# Fitting an antibody to a bacterial Ig-like domain

The surface this antibody Fv covers is a patch of short strands and loops, rich in alanine, glycine, threonine and asparagine. Such small side chains leave backbone within reach for hydrogen bonding, and a glutamate and an aspartate add negative charge. The target is a bacterial Ig-like domain-containing protein from Magnetococcus, possibly just one domain of it. Every structure and outcome here is a computed prediction, with no measured affinity behind it.

Target sequence: MSNCIDGTLGVNFTKRASRPDFQLGHTVRGNENTLWIYVLAAEAVATGSCTVNTTTYALTDAAGNHTAEAAFAAGEYGWVKQSAGLTV

Starting design: VH: QVQLVESGPEMRKPGESLKISCKTSGYNFKDYAIAWVRQLPGKGLQWMGIINPGDGDTRYHPSVQGHVTMSTDSSLTTAYLQWSSLKASDTGIYYCARIGEPNSPDYDNQSWGQGTLVTVSS VL: DIQLTQSPDSLAVSLGERATINCKSSQSLFIKLLNINFLAWYQHKSGQPPKLLFFWASVRASGVSDRFSGSGSGTDFTLTIDNLQAEDVALYYCQHLRGKIYNFGQGTKLEIK

Binder residues carry VH or VL and are numbered sequentially along each chain; residues without a chain label belong to the target. Each step alters the parent, the best design so far, and is compared with it.

## Step 1: VH S104L and VL K100L

VH S104 only grazes target N53, while VL K100 forms a salt bridge with D61 and hydrogen-bonds to the S49 and D61 backbone. Predicted affinity falls, and the parent stays. The variant cannot be placed confidently, but leucine can make none of the lysine's polar links, a plausible cost.

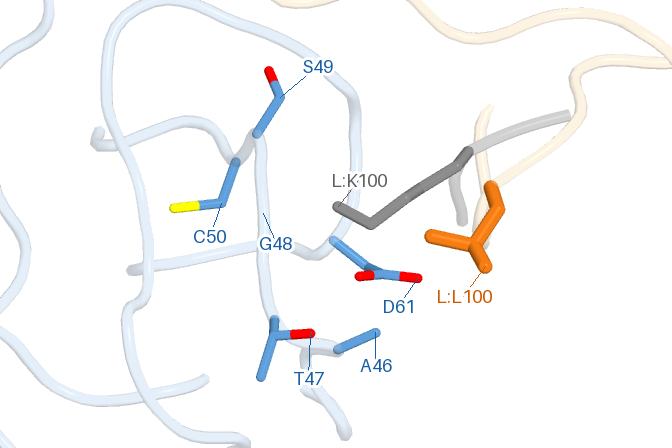
VL K100L near target S49 and D61, laid onto the parent's pose, with the old side chain gray, the new one orange and target residues blue. In every panel, a dashed line is a polar contact in that particular model; some don't hold up in repeat predictions, and the text doesn't count them.

## Step 2: VH S104L with VL I31R, R98A and Y102E

Alongside the same VH swap, three VL contacts change: I31 rests against target A42 and E43, R98 pairs with E43, and Y102 meets A62 and the A63 backbone. The variant is expected to be a weaker binder and is dropped. Its pose is uncertain, though losing a salt bridge and adding acid near an acidic surface could both hurt.

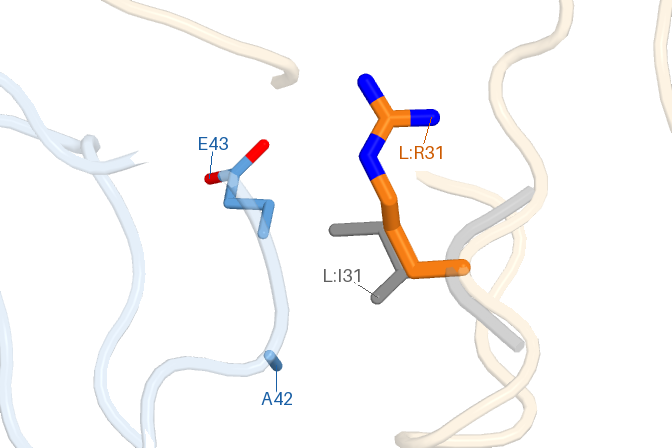
VL I31R beside target A42 and E43, overlaid on the parent's pose.

## Step 3: VH N103T and VL R98K

VH N103 hydrogen-bonds to target T60 and, through its backbone, to N53; VL R98 bridges to E43. The pair comes out behind in the prediction and is discarded. No reliable pose emerges. Both swaps preserve general chemistry, so reach or shape may matter.

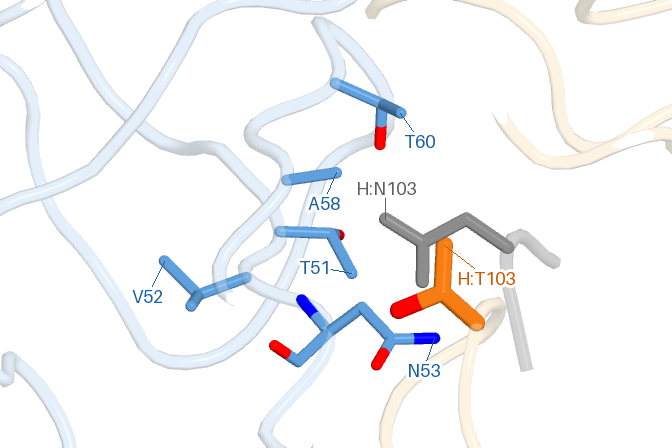
VH N103T with target T51, N53 and T60.

## Step 4: VH A33P, G54A, R59L and P102Y

All four original residues make only glancing contact: VH A33 with target N65, VH G54 with A84, VH R59 around S49 and A63, and VH P102 with A62. Predicted affinity rises, and this becomes the parent.

VH Y102 now lies against A62. Elsewhere, VH N28 engages G85 and T87 and VH K30 meets G85, while VH D55 loses its bond to S83. The larger ring probably covers the small alanine better, but no swap is tested alone.

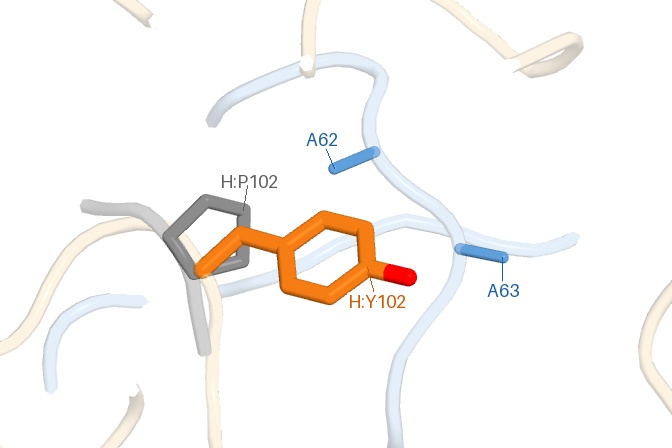
VH P102Y next to target A62 and A63.

## Step 5: VH D31N and VL K100Y

VH D31 hydrogen-bonds to target T87 and N65 and touches L86; VL K100 still pairs with D61. By the model, this variant is far less likely to bind, so neither swap is kept. There is no trustworthy pose to inspect, but each swap removes a charge from a well-connected position.

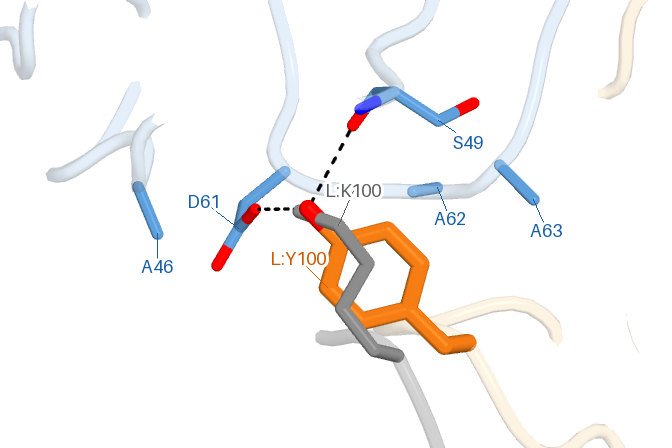
VL K100Y among target S49, D61 and A62.

## Step 6: VH N28T and VL I31G

VH N28 bonds to the target's G85 backbone and leans on T87, and VL I31 covers A42 and E43. The combination is predicted to be very damaging and is set aside. With the pose unresolved, one can only suspect that threonine is too short and glycine leaves a gap.

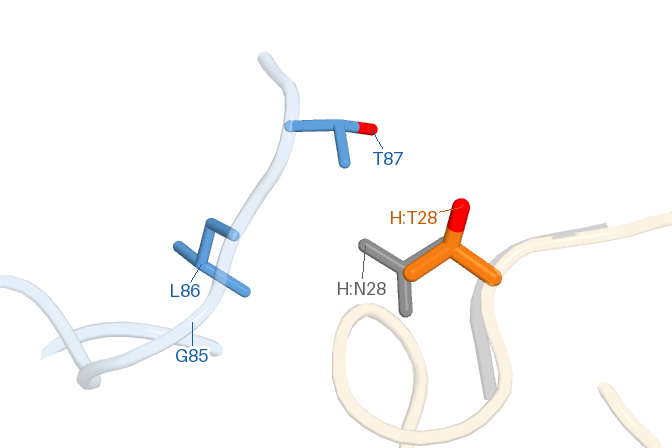
VH N28T by target G85 and T87, superimposed on the parent's pose.

## Step 7: VH D31Y, I50F and S104K with VL Y102W

VH D31 holds target T87 and N65, VH I50 brushes A63, VH S104 brushes N53, and VL Y102 bonds to the A63 backbone. The model expects a weaker binder, and the parent stands.

VH F50 gains contact with A63, VH K104 with N53 and T54, and VL W102 with A62. However, VH Y31 keeps only its backbone bond to N65, VH N28 lets go, and VH Y102 leaves A62. These losses apparently outweigh the gains.

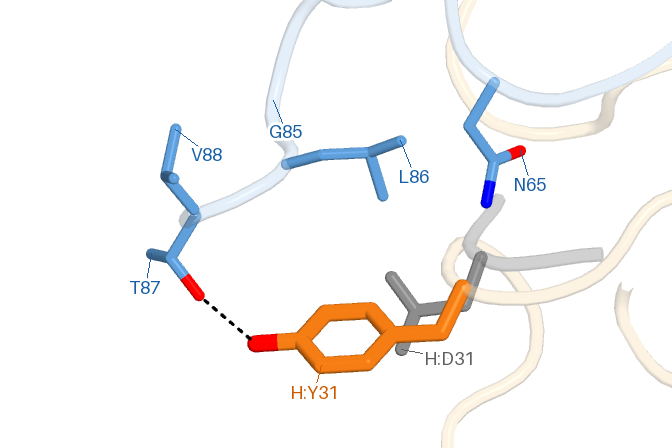
VH D31Y facing target N65, L86 and T87.

## Step 8: VH K30L and L59R with VL V59T and Y102W

VH K30 lies against target G85, VH L59 skims A63, and VL Y102 bonds to the A63 backbone; VL V59 has no lasting contact. Predicted affinity falls sharply, and the swaps are abandoned. No dependable pose is found, and the old contacts do not single out a cause.

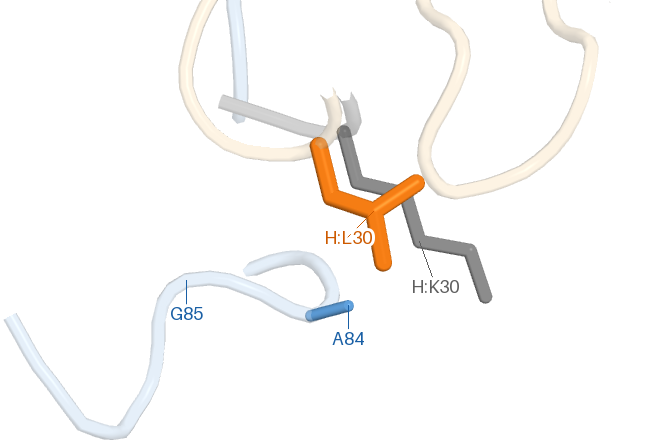
VH K30L near target A84 and G85.

## Step 9: VH I99M and VL L33M

VH I99 makes no consistent contact, and VL L33 sits on target A42. The pair is predicted to be advantageous and is carried forward.

VL M33 reaches L40 as well as A42, as suits a flexible nonpolar chain. VH M99 still makes no contact, yet VH Y102 adds contacts with T51 and T60, including a hydrogen bond to T60. An indirect effect on the VH loop is possible.

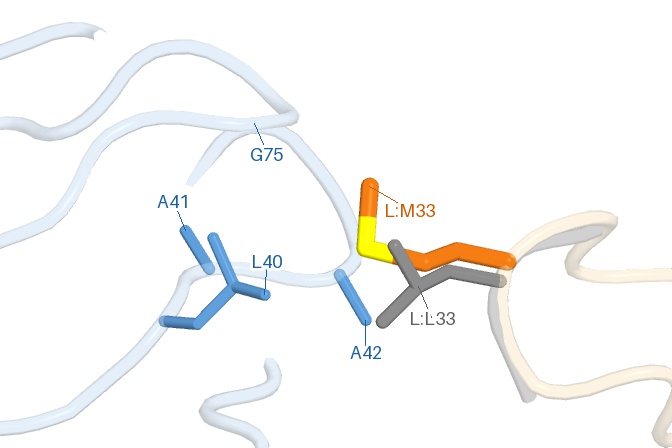
VL L33M against target L40 and A42.

## Step 10: VH D57N and N103S

VH D57 just reaches target S49, whereas VH N103 engages N53 and T60. The swaps are predicted to be tolerated, with little change, so the parent remains.

VH S103 keeps the backbone bond to N53 but loses T60, and VH Y102 slips off T51. New bonds from VH N57 to S49 and VH D55 to S83 may compensate.

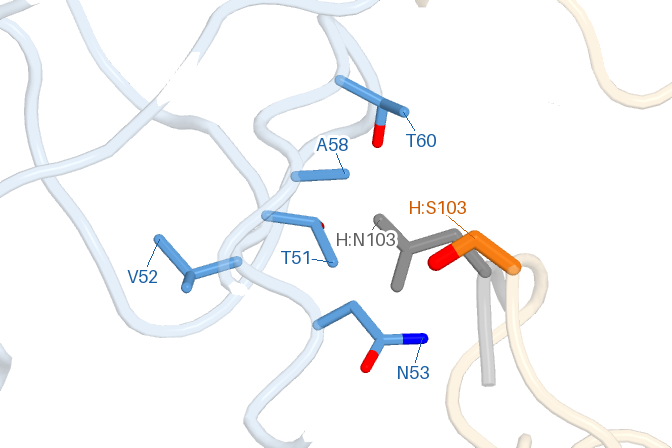
VH N103S with target N53 and T60.

## Step 11: VH A54R, D57N and N103D with VL L34R

VH A54 lightly contacts target S83 and A84, and VH D57 does the same at S49. VH N103 holds N53 and T60, and VL L34 covers A42. This design comes out far behind in the prediction and is not kept.

VH R54 meets A84, VH N57 stays peripheral, VH D103 bonds to N53 but loses T60, and VL R34 trades A42 for A58. VH N28 detaches, and VH D31 loses N65. Bulky charged residues facing alanines may displace the binder.

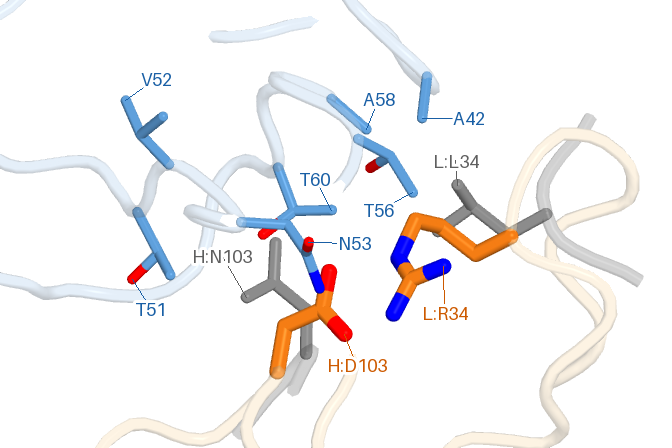
VH N103D and VL L34R around target A42, N53, A58 and T60.

## Step 12: VH N28I, Y102F, N103L and S104D

VH N28 bonds to the target's G85 backbone, VH Y102 and N103 both bond to T60, and VH S104 grazes N53. Predicted affinity drops, leaving the parent in place.

VH I28, F102 and D104 have no stable contacts, and VH L103 only skims T51 and T60. Nonpolar replacements seem unable to hold this polar strand, although the swaps cannot be separated.

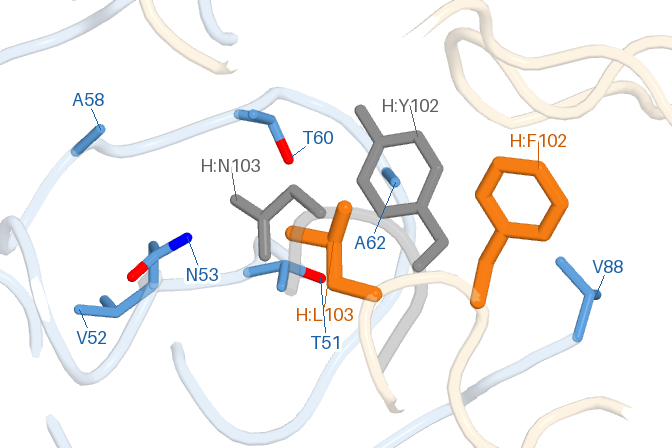
VH N103L and Y102F near target T51, T60 and A62.

## Step 13: VH E101Q and VL Y102W

VH E101 rests on target T51, and VL Y102 bonds to the A63 backbone. The variant is expected to be a much stronger binder and becomes the parent.

VH Q101 keeps T51 and adds a bond to the V52 backbone, plausibly because an amide can donate a hydrogen where a carboxylate cannot. VL W102 lies against A62, and VH Y102 gains bonds to the D61 and A62 backbone. The same tryptophan appears in the unfavorable steps 7 and 8, so its own contribution is unclear.

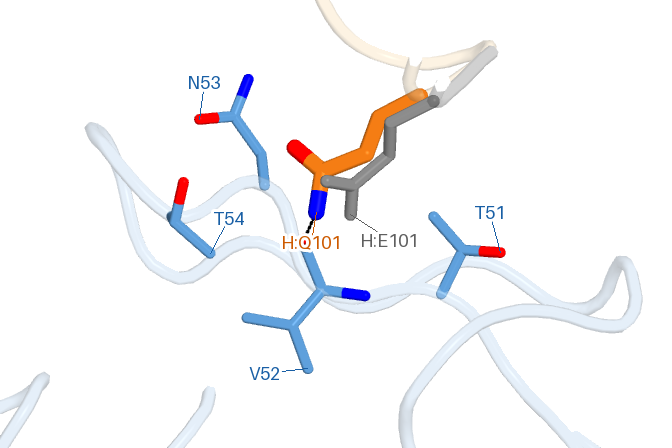
VH E101Q beside target T51 and V52.

## Step 14: VH P33A, Q101E and Y102P with VL M33L

These swaps restore starting residues. VH P33 contacts target G64, VH Q101 holds T51 and V52, VH Y102 spans T51 and T60 to A62, and VL M33 covers L40, A42 and G75. The reversal is predicted to be highly damaging and is rejected.

VH E101 bonds to N65 instead of V52, VH P102 retains only T51, VH A33 leaves G64, and VL L33 loses G75. VH D31 also loses its bonds to T87. The result supports the earlier swaps as a group.

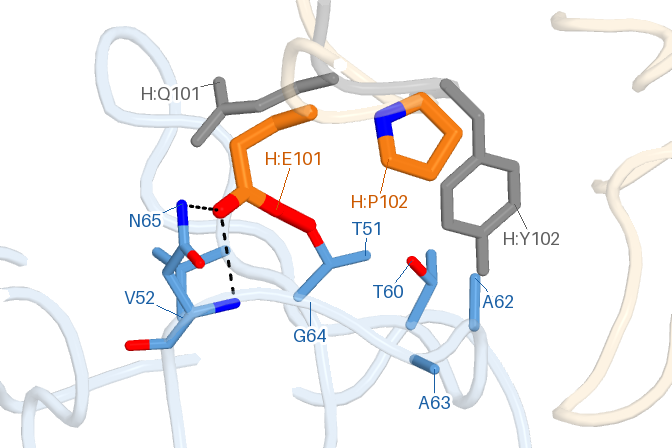
VH Q101E and Y102P with target T51, V52, T60, A62 and N65.

## Step 15: VH D31L, D55S and D57S with VL L34F

VH D31 engages target N65, T87 and V88. VH D55 and D57 graze S83 and S49, respectively, and VL L34 sits on A42. The model finds binding far less likely, and the parent holds.

VH S55 bonds to N65, VH S57 remains marginal, and VL F34 extends to A58 and T60. But VH L31 disengages, and VH Y102 loses its bonds to the target backbone. As in steps 5 and 7, replacing the aspartate is a likely contributor.

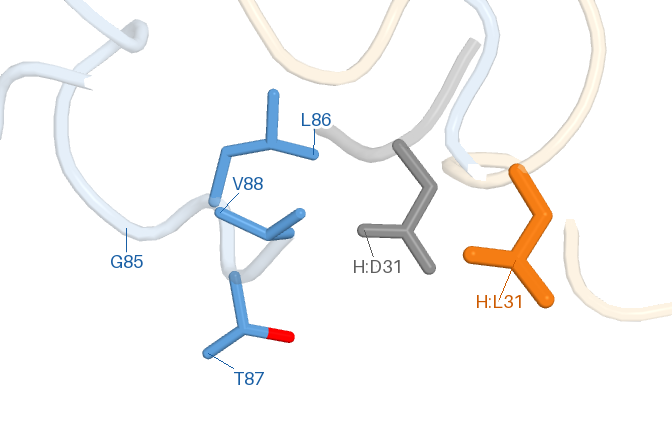
VH D31L near target T87 and V88.

## Step 16: VH L59H and S104G

VH L59 and S104 make slight contact with target A63 and N53, respectively. Predicted affinity is about unchanged, so the parent is retained. Both new residues stay at the fringe, which probably explains the tolerance, and added bonds from VH N52 to N65 and VH D57 to S49 bring no clear benefit.

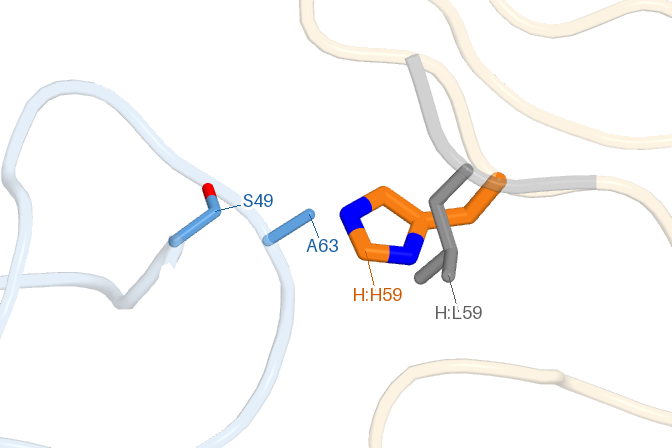
VH L59H beside target S49 and A63.

## The final design

The best design comes from step 13. It carries VH A33P, G54A, R59L, I99M, E101Q and P102Y with VL L33M and Y102W. It comes out far ahead of the start in the prediction, with a confidently modelled interface.

Final sequence: VH: QVQLVESGPEMRKPGESLKISCKTSGYNFKDYPIAWVRQLPGKGLQWMGIINPADGDTLYHPSVQGHVTMSTDSSLTTAYLQWSSLKASDTGIYYCARMGQYNSPDYDNQSWGQGTLVTVSS VL: DIQLTQSPDSLAVSLGERATINCKSSQSLFIKMLNINFLAWYQHKSGQPPKLLFFWASVRASGVSDRFSGSGSGTDFTLTIDNLQAEDVALYYCQHLRGKIWNFGQGTKLEIK

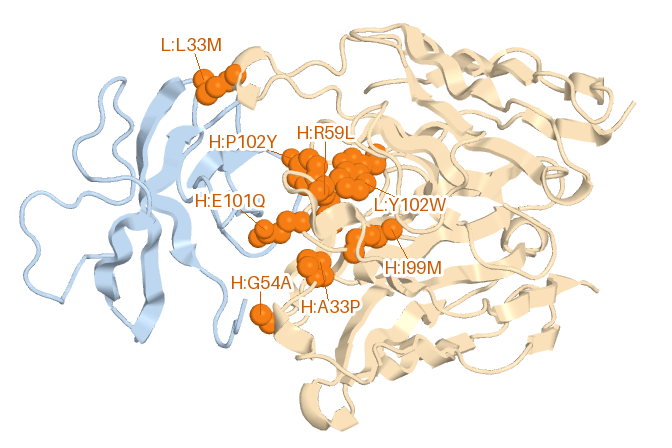
The final complex, with the target pale blue, the binder pale orange and side chains that differ from the start as orange spheres.

## What this target wants from a binder

The predictions favor hydrogen-bonding side chains at the center: glutamine at VH 101 for the target's V52 backbone, tyrosine at VH 102 across T51 and T60 to A62, and asparagine at VH 103 for N53 and T60, where serine is tolerated in one pairing. Toward the target's C-terminus, they favor VH N28 against G85 and VH D31 against T87.

On VL, the favored design pairs R98 with target E43 and K100 with D61. Nonpolar VL I31, M33 and L34 cover the patch around A42, and VL W102 covers A62.

The predictions disfavor replacing VH D31 or VL K100, stripping polar groups from VH 102 and 103, and crowding the alanines with arginine. VH 59 and 104 appear to allow some variation. Since every step combines swaps, these single-position preferences remain inferences.